The target was a DUF397 domain-containing protein from Nocardia.

Target sequence: MQQLPEFALGEFKKASASSPSQNCVTVARVDGYTAIRDDKLPDPAGRVPHEQLIILTDDQFDHFQHAVRAGRTVTDHLSLLRRADGMYAMRATTVQLVPDVELLFDHGEIDAFRRGILAHEFALGAALAA

Starting nanobody, numbered sequentially along the chain: EVQLVESGGGLVQPGGSLRLSCTASGMILRFRYMGWYRQAPGNQRELAATITSEGIKLYADSVKGRFTISRDKNTVYLQMNSLKPEDTAVYYCHLNARVTEDEVRSYWGQGTQVTVSS

The predicted pose of the binder on its target:
């Protein structure tokens, strides 16, 4: 019997190119799973609520990172698409605890996230300390 | 058009059992996962149980050990044992499937009321 893990806010990291502000894509990689969170959302008192998260297996997130390095932003598991208003919408099609979670980011947040991917800052087991 | 036909549900006393079923029909190239989400009044819709095309069963922590999901071809079943008042919700069948070589879609059933009350 399997279940998706719970995540604590302190497990989330952002790319080094992100500003010190809380406006960025953040990523936690725990127990074979990767969660993506928008740090503009309210800080929880305890575990991060599932409606704030997109959850992938580590393999699914690594596949997305590879696609981004090849200049794509859509995979079978995760999409990052620009809206007409200039914001970027991130959605998953994999199993989620809360369906239809959409995370919204501006260009600067996505640019920093993409730079982190290109620099391999989110690699599993890498020195992603602090 | 893909259609989901749900059955089961109803009123049961605490400790009782119910079995939900859902059958998918229509043009599906490959299902990816299929199962049940539930929504209690005032809450968001949340996962109860799902089964992937590889046969992996995923459960919400709140139902683990009490609910069992299974699949036979295009039909999934949710056996709900040891039901509690907290399980009272509308249960929605959910299918995520590849419908063309280029397209994955989600489909939702109309929902089935489950009420656990003494």
């Amino acid at each position: 019997m399997q279940q998706l893990p719970e995540f604590a806010l302190g497990e989330f990291k952002k790319a080094s190119a992100s500003s010190p502000s809380q406006n960025c894509v953040t990523v936690a990689r725990v127990d074979g799973y990767t969660a993506i969170r928008d740090d503009k959302l309210p800080d929880p008192a305890g575990r991060v609520p599932h409606e704030q998260l997109i959850i992938l297996t580590d393999d699914q997130f690594d596949h997305f990172q590879h696609a981004v390095r090849a200049g794509r932003t859509v995979t079978d598991h995760l999409s990052l698409l620009r809206r007409a208003d200039g914001m970027y919408a991130m959605r998953a099609t994999t199993v989620q605890l809360v369906p239809d979670v959409e995370l919204l980011f501006d260009h600067g947040e996505i640019d920093a996230f993409r730079r982190g991917i290109l620099a391999h800052e989110f690699a599993l087991g890498a020195a992603l300390a602090a | 058009e893909v259609q989901l036909v749900e059955s089961g549900g109803g009123l049961v006393q605490p400790g009782g059992s119910l079995r939900l079923s859902c059958t998918a029909s229509g043009m599906i190239l490959r299902f990816r996962y299929m199962g049940w989400y539930r929504q209690a009044p005032g809450n968001q819709r949340e996962l109860a149980a799902t089964i992937t095309s590889e046969g992996i069963k995923l459960y919400a922590d709140s139902v683990k050990g009490r609910f069992t999901i299974s699949r036979d071809k295009n039909t999934v079943y949710l056996q709900m044992n040891s039901l509690k008042p907290e399980d009272t919700a509308v249960y929605y069948c959910h299918l995520n499937a590849r419908v063309t070589e280029d397209e994955v879609r989600s489909y939702w059933g109309q929902g089935t009321q489950v009420t656990v009350s003494s």

All structures and effects described here are unverified predictions from a structural model, not measurements.

R32L+T100S came out far behind the starting design in the prediction, with no reliable binding mode. The binder's R32, in CDR1, had hydrogen-bonded to target T93 and the backbone of target D76, whereas T100, in CDR3, had no steady contact. Leucine cannot make those side-chain bonds, so R32L was the likelier cause, although the mutations were not separated.

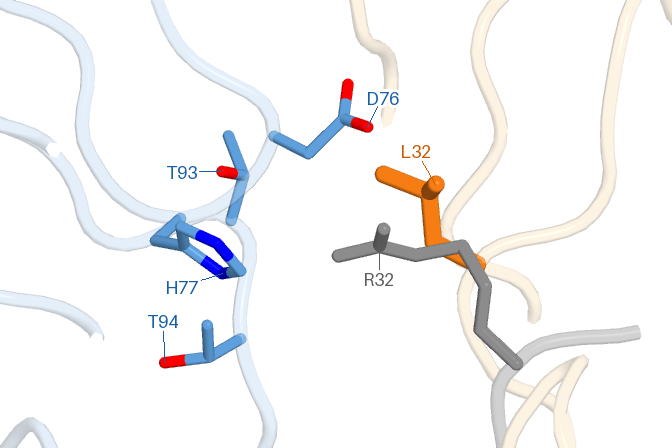
R32L near target D76, H77, T93 and T94, with the old side chain gray, the new one orange and target residues blue. Dashes in these pictures mark polar contacts in a single prediction; the discussion ignores those that don't recur across predictions.

Y59V+E103D increased predicted affinity and became the parent for further work. In CDR2, valine kept the tyrosine's contact with target M1 and its backbone hydrogen bond to target Q2, while binder K57 gained contact with M1 and binder K64 lost it. CDR3 position 103 made no steady contact before or after. The ring at 59 appeared dispensable, but the gain could not be assigned to either mutation.

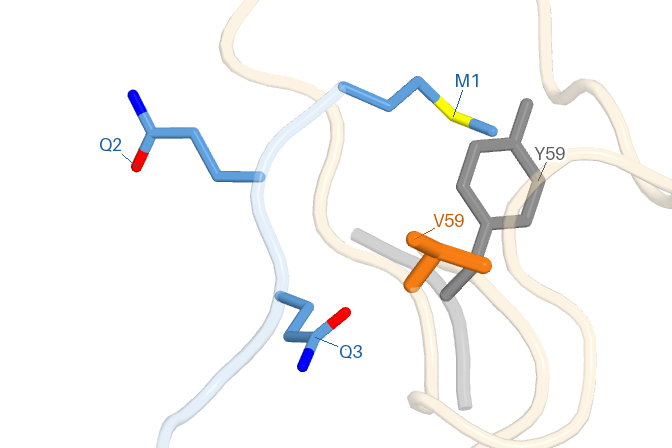
Y59V beside target M1, Q2 and Q3.

V59Q was predicted to bind more tightly than the parent and replaced it, retaining E103D. Glutamine preserved the contacts with target M1 and Q2, reached Q3, and gained a backbone-to-backbone hydrogen bond with L4. Binder K64 also met Q3, while binder D61 lost it. A longer, polar side chain probably suited the neighboring glutamine and let the two backbones pair further.

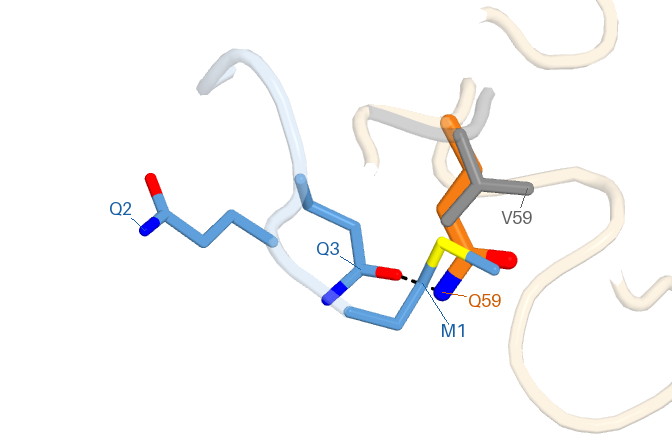
V59Q with target M1, Q2 and Q3.

I56Y scored below the parent. This CDR2 isoleucine had only grazed target Q2, and tyrosine found no steady partner. So small a contact change hardly explained the decline; the isoleucine may have helped shape the loop.

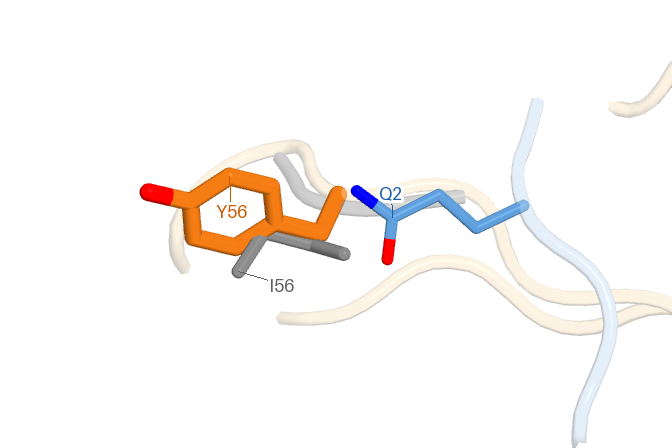
I56Y near target Q2.

For K57N+L58F, the predicted effect was negative. In CDR2, asparagine kept the lysine's contact with target M1 and backbone bond to Q2. Phenylalanine added target L4 to the leucine's partners, Q2 and V95, and binder I56 settled against Q2. However, binder L47 lost target V95, and binder Q59 lost its backbone bond to L4. The larger ring may have shifted the target's N-terminus, but neither mutation was tested alone.

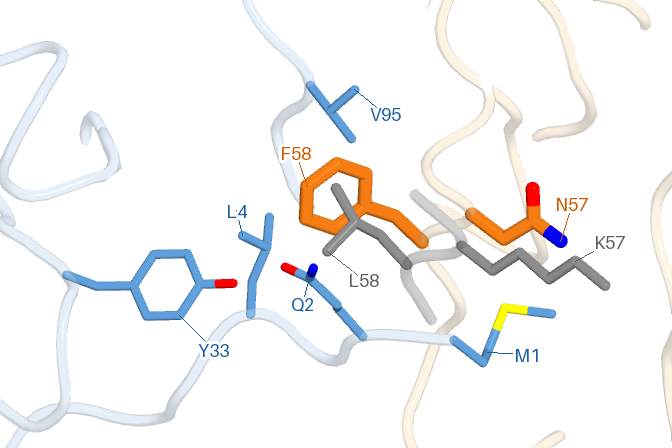
K57N+L58F among target M1, Q2, L4, Y33 and V95.

Q59N left predicted affinity about the same, and the parent stayed. Asparagine retained the contacts with target M1 and Q3 and the backbone bonds to Q2 and L4, adding a hydrogen bond to Q3. That brought no evident benefit, perhaps because such polar groups can bond equally well with water.

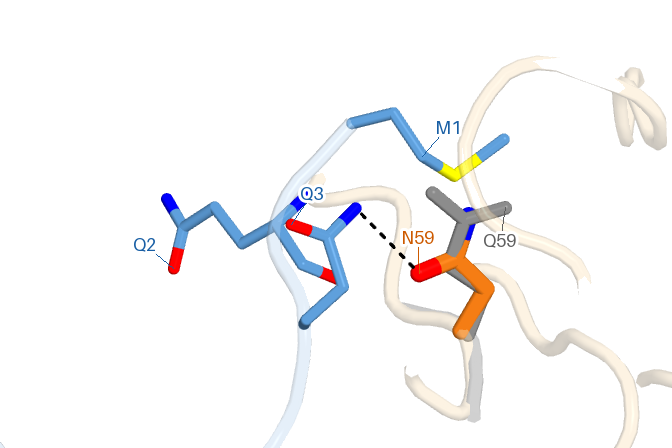
Q59N beside target M1, Q2 and Q3.

R32L+I56Y scored far below the parent, and the model could not place it with confidence. It removed the arginine that bonded to target D76 and T93, along with the isoleucine near target Q2. Since I56Y alone had cost less, R32L probably added to the damage.

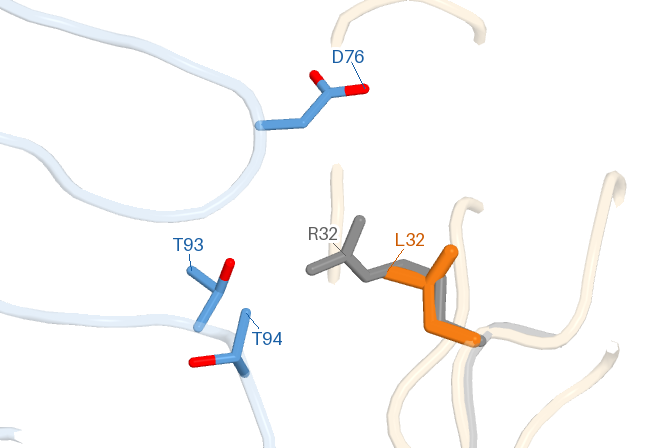
R32L, overlaid on the parent's pose, with target D76, T93 and T94.

L58Y came out level with the parent in the prediction and was not kept. Like phenylalanine, tyrosine touched target Q2, L4 and V95, while binder L47 lost V95 and binder Q59 lost its backbone bond to L4. Binder V104 gained contact with target T93. These changes apparently balanced, so the earlier K57N+L58F decline could not be blamed simply on a ring at 58.

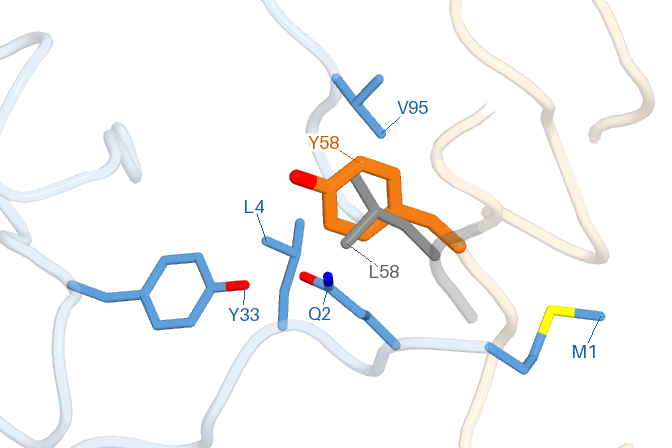
L58Y among target M1, Q2, L4, Y33 and V95.

With Y33N+Q59I, predicted affinity decreased sharply and no dependable complex emerged. The binder's Y33, in CDR1, had lain against target T93, T94 and V95 and hydrogen-bonded to the backbone of both threonines. Asparagine offered much less surface, while isoleucine replaced the polar glutamine at the target's N-terminus. Disturbing both patches may have been too much.

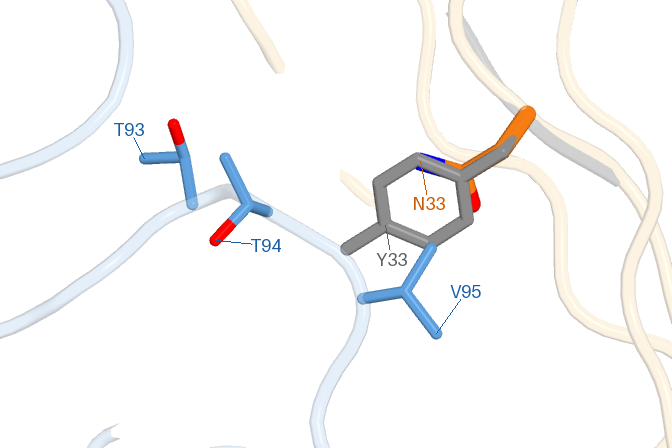
Binder Y33N, superimposed on the parent's pose, with target T93, T94 and V95.

I56H was predicted to bind far more weakly, with its position on the target unresolved. The isoleucine's marginal contact with target Q2 did not account for this. Both rings tried at 56 had fared poorly, suggesting that a branched aliphatic side chain supported the CDR2 conformation.

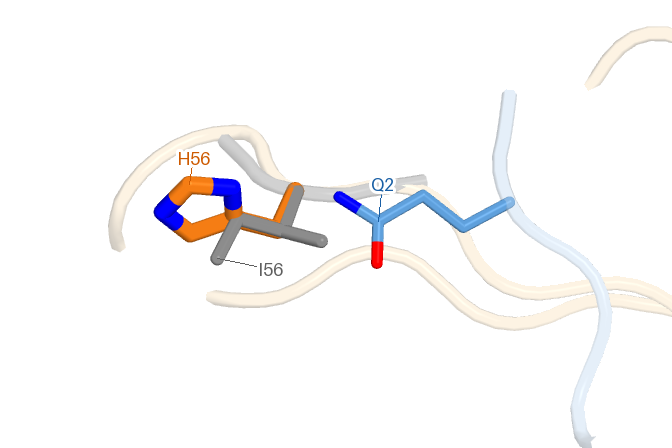
I56H, laid onto the parent's pose, near target Q2.

Y33M+K57N fell far behind the parent in the prediction and had no trustworthy pose. Methionine was hydrophobic but lacked the flat ring that had covered target T93 to V95. K57N altered a neighbor of target M1 and Q2 and had appeared in another weakened variant, so either mutation could have contributed.

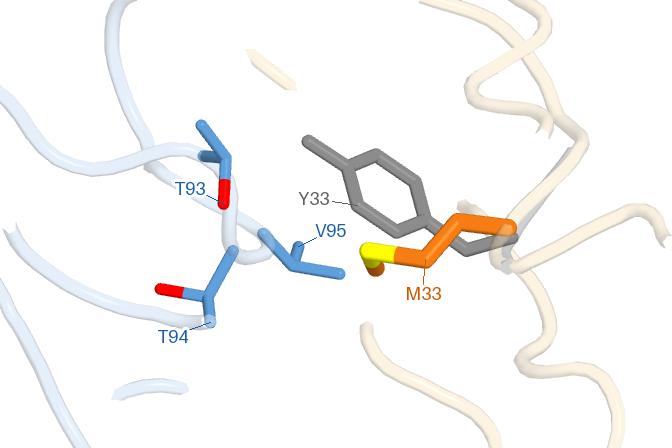
Binder Y33M, overlaid on the parent's pose, with target T93, T94 and V95.

The predicted effect of Y33I+R98H was strongly negative, leaving the binding mode uncertain. Isoleucine removed the ring facing target T93 to V95. In CDR3, R98 had formed a salt bridge with target D76, which the shorter, mostly uncharged histidine would be unlikely to preserve. Their separate costs remained unknown.

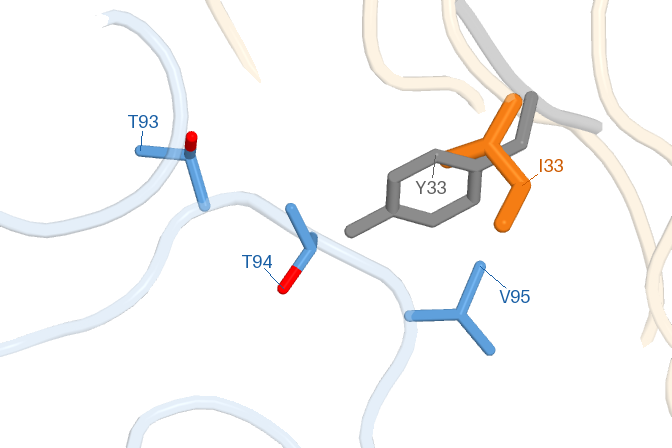
Binder Y33I, placed in the parent's pose, beside target T93, T94 and V95.

R32P+Y33H also scored far below the parent, without a credible docked arrangement. These adjacent binder residues had together engaged target D76 and T93 to V95. Proline removed the arginine's hydrogen-bond donors and may have distorted CDR1, while histidine supplied a smaller, more polar ring.

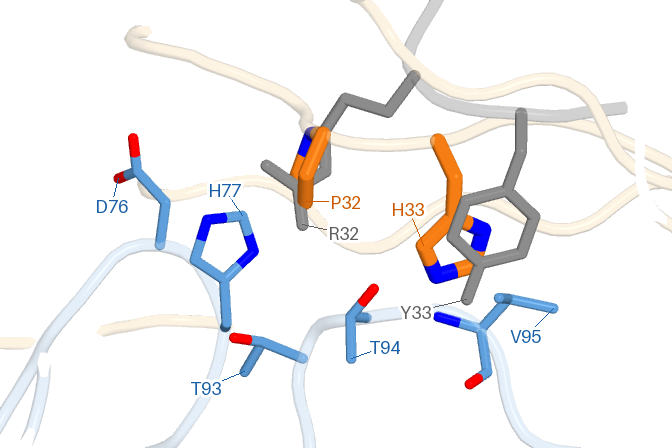
Binder R32P+Y33H with target D76, H77, T93, T94 and V95.

T50P+L58G greatly decreased predicted affinity, and the model settled on no convincing complex. Both original CDR2 residues had touched target V95, and L58 had also met target Q2. Glycine stripped away a hydrophobic side chain and proline removed a backbone hydrogen-bond donor, so lost packing, a disturbed fold or both were plausible.

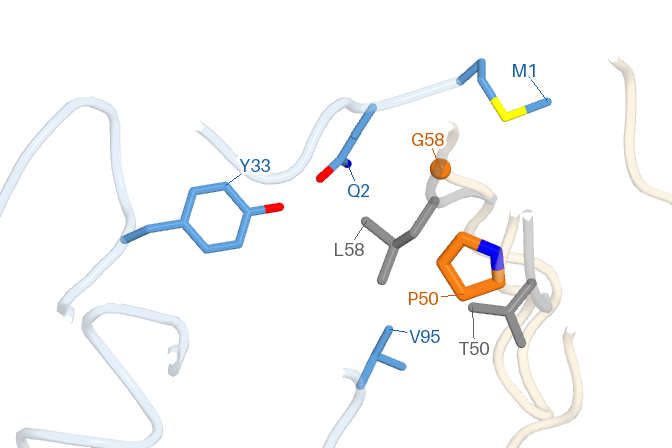
T50P+L58G, superimposed on the parent's pose, near target M1, Q2, Y33 and V95.

Y33N+L58Q was predicted to bind much more weakly and could not be positioned reliably. The binder's tyrosine and leucine had both rested against target V95. Replacing them with polar amides probably deprived that valine of much of its hydrophobic cover.

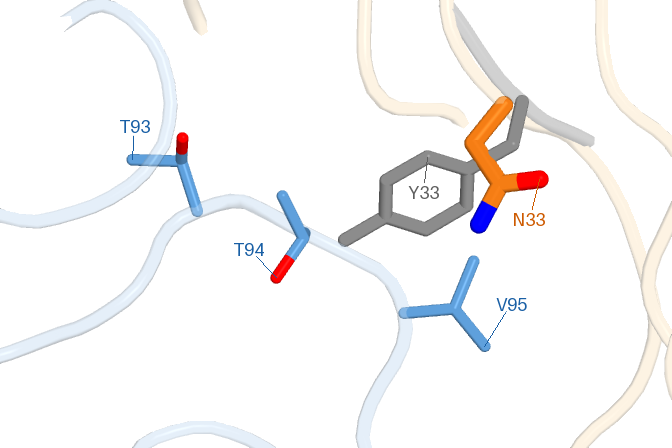
Binder Y33N, laid onto the parent's pose, with target T93, T94 and V95.

Y33N alone came out behind the parent in the prediction, though it retained a defined pose. Asparagine still touched target V95 but lost the packing and hydrogen bonds with T93 and T94, and binder Q59 lost its backbone bond to target L4. The mutation thus carried its own cost, while the steeper falls with Q59I or L58Q suggested that those had contributed too.

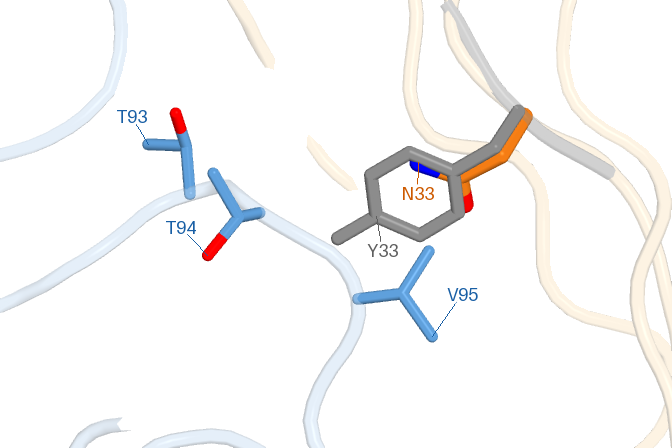
Binder Y33N beside target T93, T94 and V95.

For Y33F, the predicted effect was roughly neutral, so the parent remained. Phenylalanine stayed against target T94 and V95 but lost contact with T93 and the tyrosine's hydrogen bonds, while binder R32 gained a bond to the T93 backbone. Comparison with Y33N suggested that the ring mattered more than the hydroxyl, with R32 perhaps compensating.

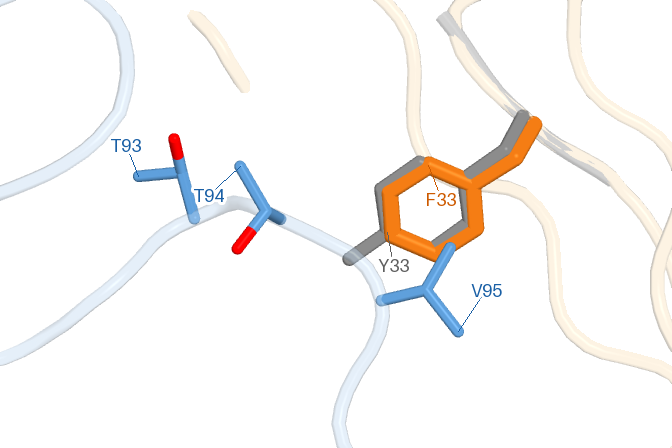
Binder Y33F against target T93, T94 and V95.

Q59R scored about the same as the parent and was not adopted. Arginine kept the contacts with target M1 and Q3 and the backbone bonds to Q2 and L4. It added a hydrogen bond to the M1 backbone, and binder D61 regained Q3. As with asparagine, extra hydrogen bonding made little difference once the backbones were paired.

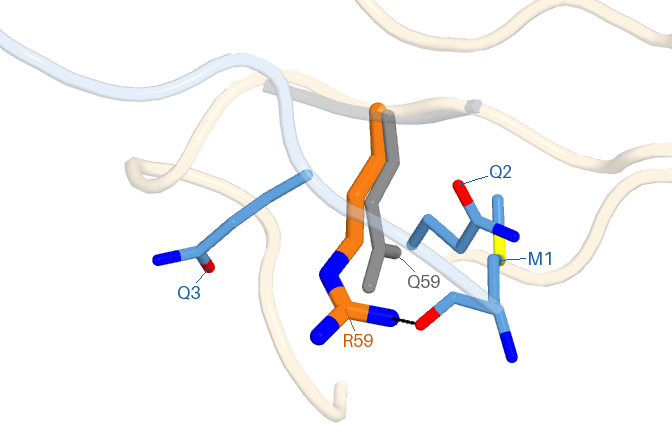
Q59R with target M1, Q2 and Q3.

The best design carried Y59Q+E103D, reached through valine at 59. It came out far ahead of the starting nanobody in the prediction, with a moderately confident interface.

Final sequence: EVQLVESGGGLVQPGGSLRLSCTASGMILRFRYMGWYRQAPGNQRELAATITSEGIKLQADSVKGRFTISRDKNTVYLQMNSLKPEDTAVYYCHLNARVTEDDVRSYWGQGTQVTVSS

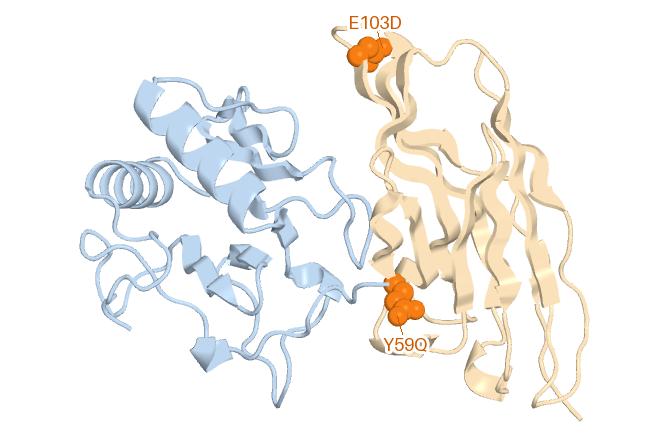
The whole final complex, with the target pale blue, the binder pale orange and the Y59Q+E103D side chains as orange spheres.

The predictions favored a binder that gripped both the target's N-terminus and its T93 to P99 loop. At the N-terminus, binder positions 57 and 59 paired with the target's backbone, and 59 did best with a polar side chain: glutamine, asparagine or arginine. Leucine or tyrosine at 58 linked that patch to target V95, which binder T50 also touched, and isoleucine was preferred at 56 despite its slight contact. Along the loop, binder position 33 favored a large aromatic ring, tyrosine or phenylalanine. The arginines at 32 and 98, both engaging target D76, seemed worth keeping, although neither was mutated alone. Binder framework residues Y37, Q44 to L47 and W108 met target V95 to P99, H50 and E51, but their preferences went untested.

The predictions argued against tyrosine or histidine at binder position 56 and asparagine at 33, and against every paired change that replaced R32, R98 or Y33, or put glycine or glutamine at 58. They gave no clear reward for additional side-chain hydrogen bonds at 59.